# Minibinder mutations against a HerA-ATP synthase barrel domain protein

The target was a HerA-ATP synthase, barrel domain protein from an unclassified Candidatus Dependentiae bacterium, and the sequence used may be just one domain of it. The binding site was a mostly helical surface near its C-terminus, where hydrophobic side chains lay among charged ones.

Target sequence: MGEVIESSLSSWKGQCWDWDEVPSFGSVVSTESHDREIFGLVYAIETGSLDPSRTPFAYQKTEQELLAEQPQIFEFLKTTFSCLTLGYKEKEKIHHVLAPKPPKIHSFIGLLNKEASKEFFAKQSYLQLIFGHESLLGNIDELLLALISHARNQEILDEDALAELIQNLSLLTGNDYRRLKLFLQRVEAL

Starting binder: SREREEELIEEELEDLMKILLRVFSGRSGNKDDSSDHPLSKHARKIIEEIGENFKKYFKELFEQ

The binder had 64 residues, so every higher residue number below belongs to the target. Its first helix lay against the target's Lys181, Leu184 and Glu188, and its second ran past Asp160, Gln167 and Tyr177, with a loop joining the two. All structures and binding effects here are computed predictions, not measurements, and may be mistaken. Each design was made from the best one so far, called the working design, and compared with it.

## Arg22→Lys

Arg22, in the binder's first helix, packed against the target's Glu188 and formed a salt bridge with it. With lysine there, the design scored about level with the start and was not kept. Lys22 still lay against Glu188 but lacked the salt bridge, which suggests that this ion pair contributed little.

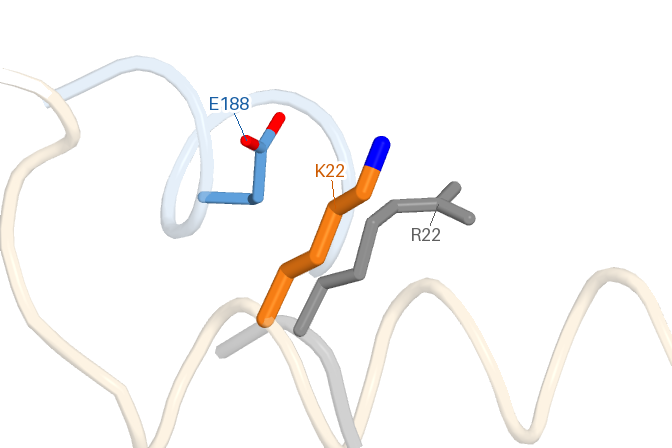
Arg22→Lys beside Glu188, with the old side chain in gray, the new one in orange and the target's residue in blue. These views use one predicted model apiece and draw its polar contacts as dashes; the text follows the consensus of the predictions, so the two can differ.

## Glu12→Asp

Earlier in the same helix, Glu12 made a salt bridge with the target's Lys181. Shortening it left predicted binding essentially unchanged, and the starting design stayed in place. Asp12 paired with both Arg178 and Lys181 and packed against Tyr177, but the added contacts brought no net benefit.

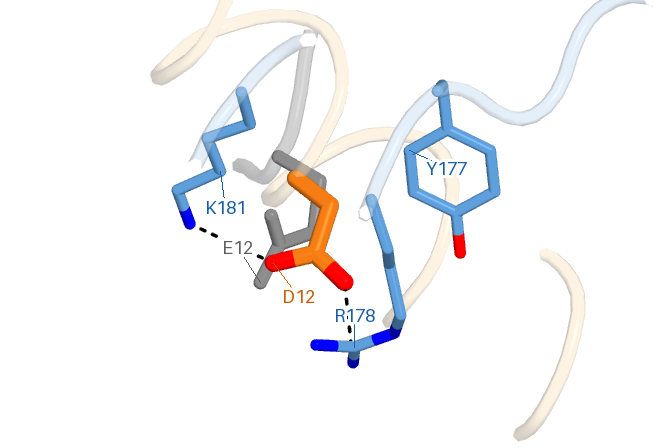
Glu12→Asp with the target's Tyr177, Arg178 and Lys181.

## Asn53→Asp

Asn53, in the second helix, had no lasting contact with the target. The aspartate version was predicted to bind more tightly and became the working design. Asp53 packed against Tyr177 and the binder shifted: its Asp15 reached Lys181 and its Ile46 reached Ile166, while Leu16 and Leu20 lost their packing on the target. The gain may have come from this repositioning, since the new charge found no salt-bridge partner.

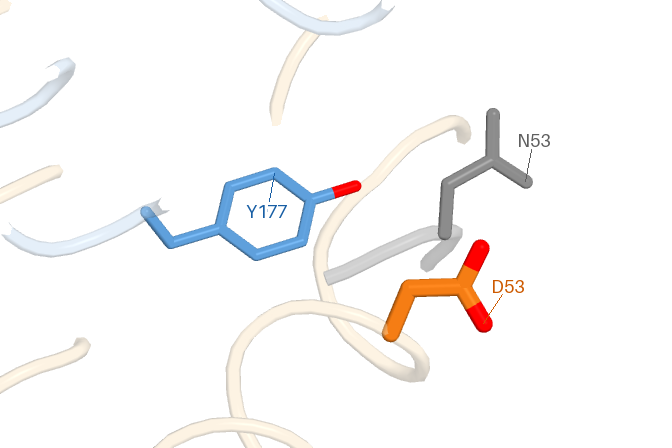
Asn53→Asp next to the target's Tyr177.

## Arg27→Trp

Arg27, at the end of the first helix, had touched the target's Leu190 at the start but had no stable partner in the working design. Tryptophan scored above it and was carried forward. Trp27 packed against Ile148, Arg152, Leu157 and Leu162 and hydrogen-bonded to the backbone of Leu157. A large ring probably suited this mostly hydrophobic patch because it could cover nonpolar surface while also offering a hydrogen-bond donor. Nearby, the binder's Gly26 replaced Val23 in making a backbone hydrogen bond to Arg152, and Ser28 bonded to Glu159.

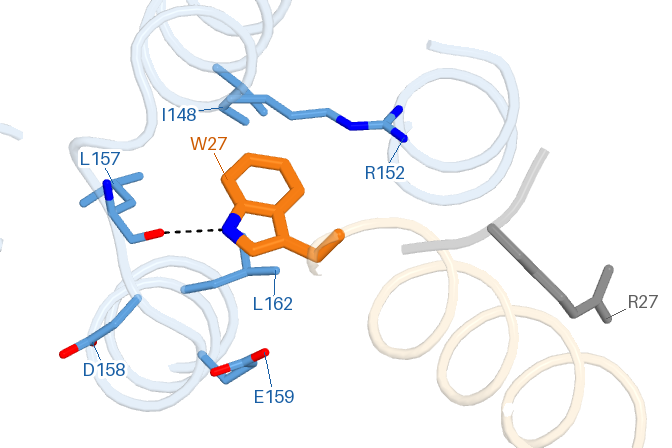
Arg27→Trp among the target's Ile148, Arg152, Leu157, Asp158, Glu159 and Leu162, with the old binder laid onto the new pose.

## Phe54→Asn

Phe54, in the second helix, rested on the target's Tyr177. Replacing it with asparagine gave a design predicted to bind more weakly, which was dropped. Asn54 still touched Tyr177 and added a hydrogen bond to the backbone of Asn175. The binder's Ile9, Glu12 and Leu13 also met Tyr177, while Asp53 left it. In this setting, a small polar group apparently could not make up for the lost ring.

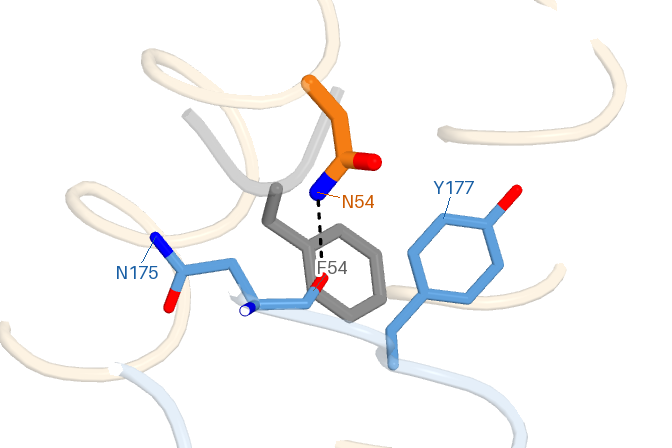
Phe54→Asn near the target's Asn175 and Tyr177, with the old binder superimposed on the new pose.

## Arg22→Lys, Val23→Phe and Lys45→Leu

In the first helix, Arg22 paired with the target's Glu188, and Val23 packed against Val187 and Glu188. Lys45, in the second, only grazed Gln167. This design scored far below the working design and was discarded. No reliable pose was predicted, so its contacts could not be read. Crowding by the much larger Phe23 is plausible, especially as Lys22 had been tolerated earlier, but neither Phe23 nor Leu45 was tested alone.

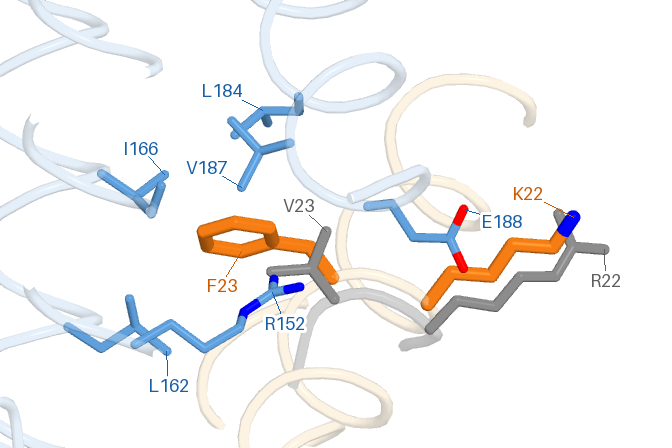
Val23→Phe and Arg22→Lys with the target's Arg152, Leu162, Ile166, Leu184, Val187 and Glu188.

## Ile19→Leu, His42→Arg and Phe58→Leu

Ile19, in the first helix, packed against the target's Lys181, Leu184 and Gln185. In the second helix, His42 touched Glu159, Asp160 and Ala163, hydrogen-bonding to Asp160, and Phe58 lay against Tyr177 and Arg178. Together the mutations were predicted to tighten binding, and all three entered the working design.

Leu19 kept the same partners, Arg42 packed on Asp160 and formed a salt bridge with Glu164, and Leu58 made no regular contact. The binder's Leu16 regained Lys181, and Leu20 and Val23 packed on Leu184, while Asp15 lost Lys181. A positive charge beside acidic residues and better seating of the first helix could both have helped, but no single mutation can be credited.

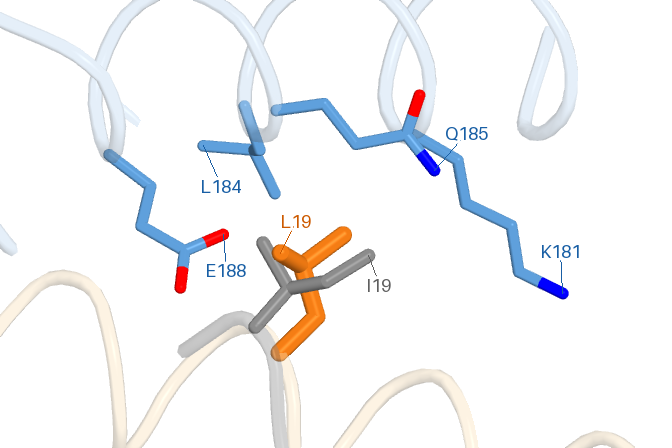
Ile19→Leu against the target's Lys181, Leu184, Gln185 and Glu188.

## Ile46→Ala

Ile46 packed from the second helix onto the target's Ala163, Glu164 and Gln167. The alanine design scored about the same and was not adopted. Ala46 still reached Ala163 and Gln167. The binder's Arg42 lost its salt bridge with Glu164 but packed on Ala163, and Asp15 paired with Lys181 again. These adjustments may have offset the smaller side chain.

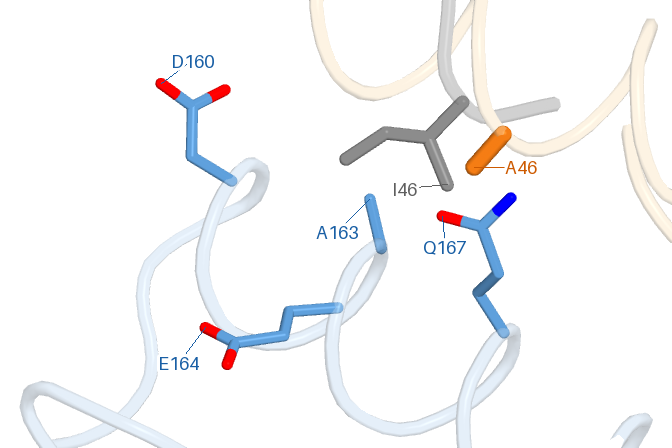
Ile46→Ala with the target's Asp160, Ala163, Glu164 and Gln167.

## Lys45→Glu

Lys45, in the second helix, had no consistent partner on the target. Reversing its charge made no appreciable difference to predicted binding, so lysine stayed. Glu45 found no partner either, as expected for a position outside the interface.

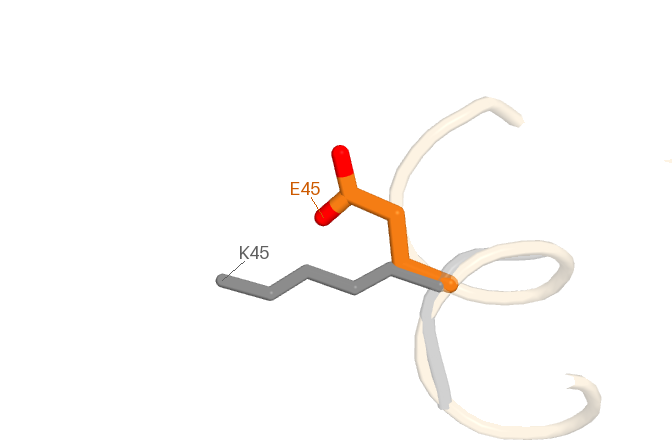
Lys45→Glu, with no target residue close enough to be drawn.

## Leu19→Lys, Val23→Ile and Phe24→Ile

All three positions lay in the first helix. Leu19 packed against the target's Lys181, Leu184 and Gln185, Val23 against Leu184 and Glu188, and Phe24 against Glu159, Leu162, Ala163 and Ile166. The combination was predicted to bind more weakly and was set aside.

Both isoleucines kept their predecessors' partners. Lys19 left Lys181 and formed a salt bridge with Glu188, while the binder's Glu12 lost its own bridge to Lys181. A charge beside Leu184, or poorer filling without the Phe24 ring, might explain the decline, but these effects were not separated.

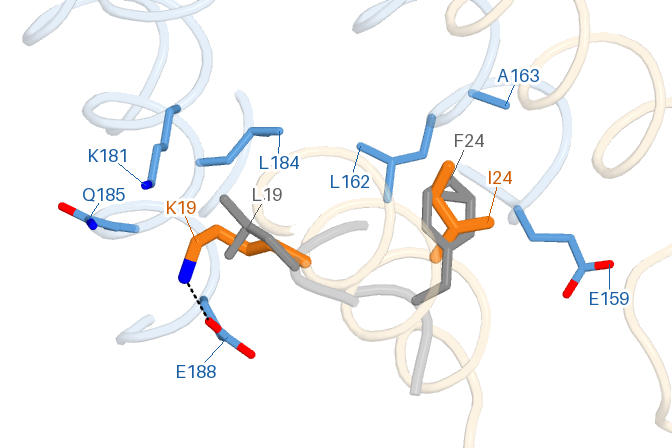
Phe24→Ile and Leu19→Lys with the target's Glu159, Leu162, Ala163, Lys181, Leu184, Gln185 and Glu188.

## Glu49→Gln, Phe54→Asn and Tyr57→Lys

Along the second helix, Glu49 hydrogen-bonded to the target's Gln167, Phe54 packed on Tyr177 and Lys181, and Tyr57 packed on Tyr177. This design scored on a par with the working design, which was retained.

Gln49 bonded to Gln167 and Asn175 and touched Leu171. Asn54 again touched Tyr177 and bonded to the backbone of Asn175, and Lys57 bonded to the backbone of Gly174. The binder's Ile9, Glu12 and Leu13 packed on Tyr177, as they had with Asn54 before. The additional hydrogen bonds may have compensated for the lost rings this time, although the working design had also changed since that earlier test.

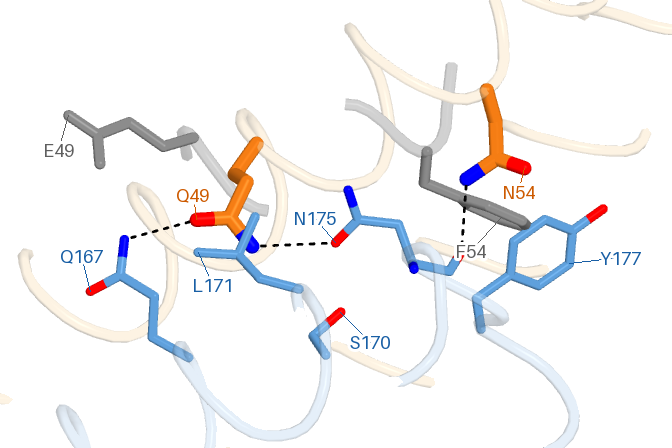
Glu49→Gln and Phe54→Asn with the target's Gln167, Ser170, Leu171, Asn175 and Tyr177, the old binder being laid onto the new pose.

## Ser28→Ala

Ser28, at the end of the first helix, hydrogen-bonded to the target's Glu159. Predicted binding held steady without its hydroxyl, and the mutation was not taken up. Ala28 only brushed Glu159. The lost bond was probably worth little, perhaps because water could satisfy the glutamate equally well.

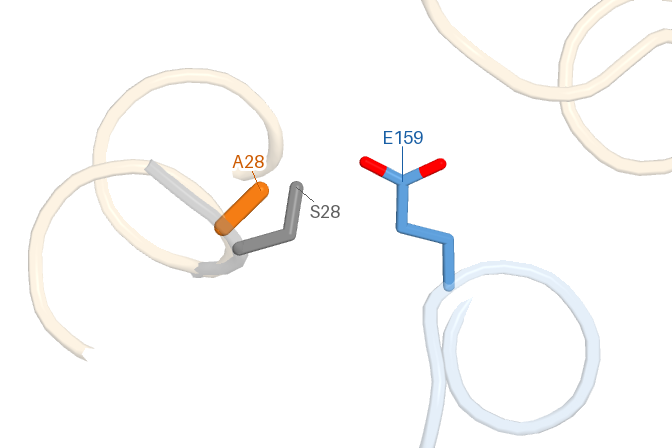
Ser28→Ala beside the target's Glu159.

## Glu12→Asp

Glu12 still formed its salt bridge with the target's Lys181 when aspartate was tried on the current working design. The result scored below it, so glutamate remained. Asp12 made the same contacts as before, with Tyr177, Arg178 and Lys181. Elsewhere, the binder's Val23 lost Leu184 and Phe54 lost Lys181, while Ile9 and Leu16 gained Tyr177. The shorter side chain may have disturbed packing that had formed since the earlier, neutral test.

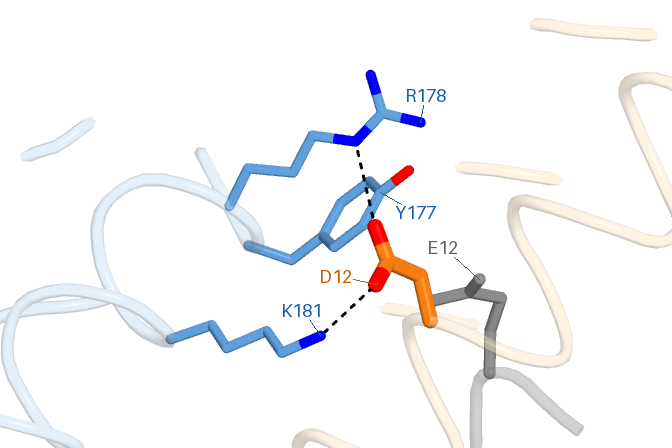
Glu12→Asp in the later working design, with the target's Tyr177, Arg178 and Lys181.

## Lys31→Glu

Lys31 sat in the binder's loop without any persistent target contact. The glutamate design scored much the same and was not carried forward. Glu31 also stayed free of the target, so the charge here seemed unimportant.

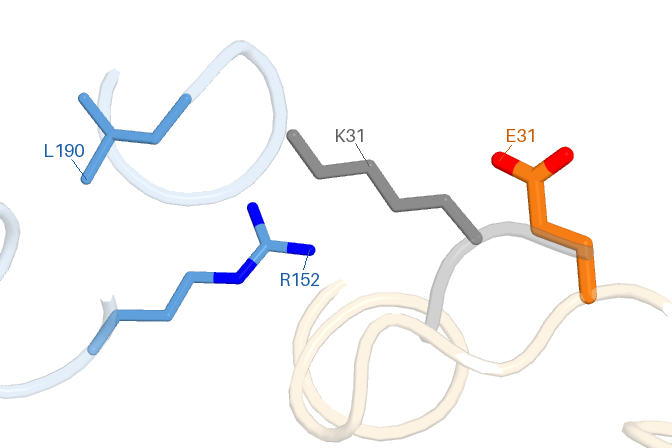
Lys31→Glu with the target's Arg152 and Leu190.

## Leu39→Ile

Leu39, further along the loop, made only glancing contact with the target's Glu159. Isoleucine neither raised nor lowered predicted binding noticeably, and leucine was kept. Ile39 touched Glu159 just as lightly, probably leaving the change in branching little to affect.

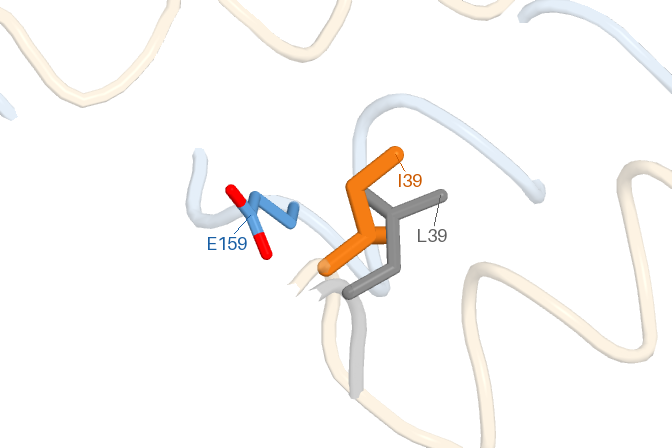
Leu39→Ile near the target's Glu159.

## Glu5→Lys, Glu6→Val and Leu39→Ile

Glu5 and Glu6, early in the first helix, had no regular target contacts, and Leu39 in the loop skimmed Glu159. With all three mutated, the design was predicted to bind far more weakly and was rejected.

Lys5 and Val6 made no steady contacts, and Ile39 packed on Glu159. The binder's Val23 lost Leu184, Ser40 lost its hydrogen bond to Asp160, and Arg42 lost its salt bridge with Glu164, though other contacts formed. These changes do not readily explain so large a drop. Since Ile39 alone was neutral, suspicion falls on the other two mutations. They removed negative charge near the helix's N-terminus, where it is usually stabilizing, and valine is a poor helix former.

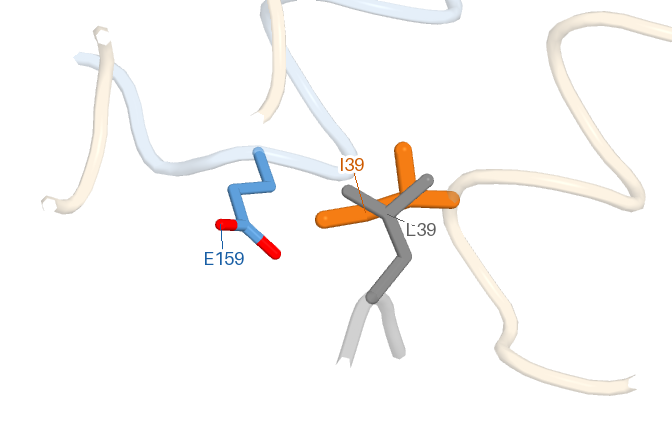
Leu39→Ile in the triple mutant, beside the target's Glu159.

## Ser28→Ala, Lys31→Pro and Glu49→Gln

Ser28 in the first helix hydrogen-bonded to the target's Glu159, Glu49 in the second bonded to Gln167, and Lys31 in the loop had no partner. This design scored about even with the working design and did not replace it. Ala28 and Pro31 had no lasting contacts, and Gln49 scarcely reached Gln167. Both hydrogen bonds therefore appeared dispensable.

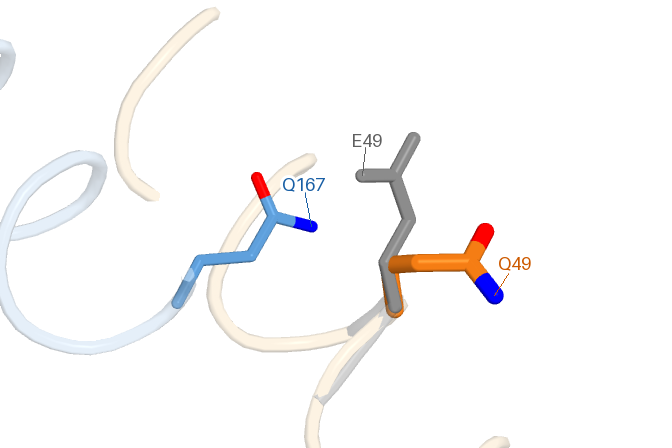
Glu49→Gln next to the target's Gln167.

## The final design

The best design carried Ile19→Leu, Arg27→Trp, His42→Arg, Asn53→Asp and Phe58→Leu. It scored far above the start, and its interface was predicted with confidence.

Final binder: SREREEELIEEELEDLMKLLLRVFSGWSGNKDDSSDHPLSKRARKIIEEIGEDFKKYLKELFEQ

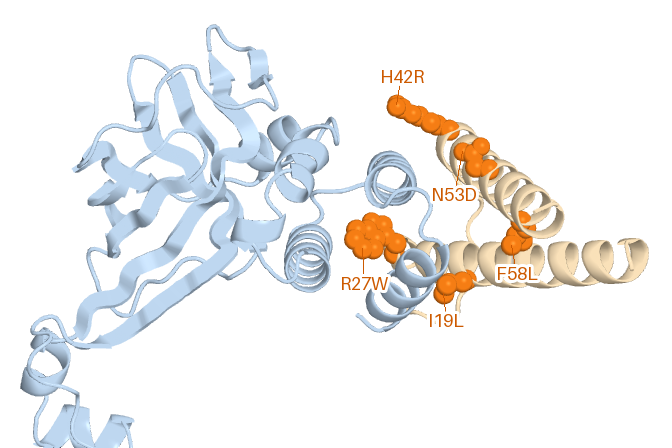
The final complex, with the target in pale blue, the binder in pale orange and the side chains that differ from the start as orange spheres.

## What the predictions favored

The predictions favored a nonpolar face on the binder's first helix. Leu16, Leu19, Leu20, Val23 and Phe24 covered the target from Leu162 and Ile166 across to Lys181 and Leu184. A large aromatic at position 27 extended this face to Ile148 and Leu157, and was the clearest gain from a single side chain's own contacts.

In the second helix, Ile46 and Ile50 packed around Gln167, although alanine sufficed at 46. Phe54 and Tyr57 covered Tyr177, and asparagine at 54 broke even only in a design with further polar contacts. Aspartate was favored at 53, though it had no steady target contact in the final complex.

Around the edges, glutamate at 12 suited the target's Lys181, and arginine at 42 complemented Asp160 and Glu164, though it was never tested alone. Extra salt bridges or hydrogen bonds did not reliably help, and positions 22, 28, 31, 39, 45 and 49 tolerated change.

The predictions argued against shortening Glu12 or replacing Phe54 with asparagine alone. On the weaker evidence of combined mutations, they also discouraged a bulky ring at 23, a charge at 19 together with loss of the ring at 24, and replacing Glu5 and Glu6, even though that pair made no steady contact with the target.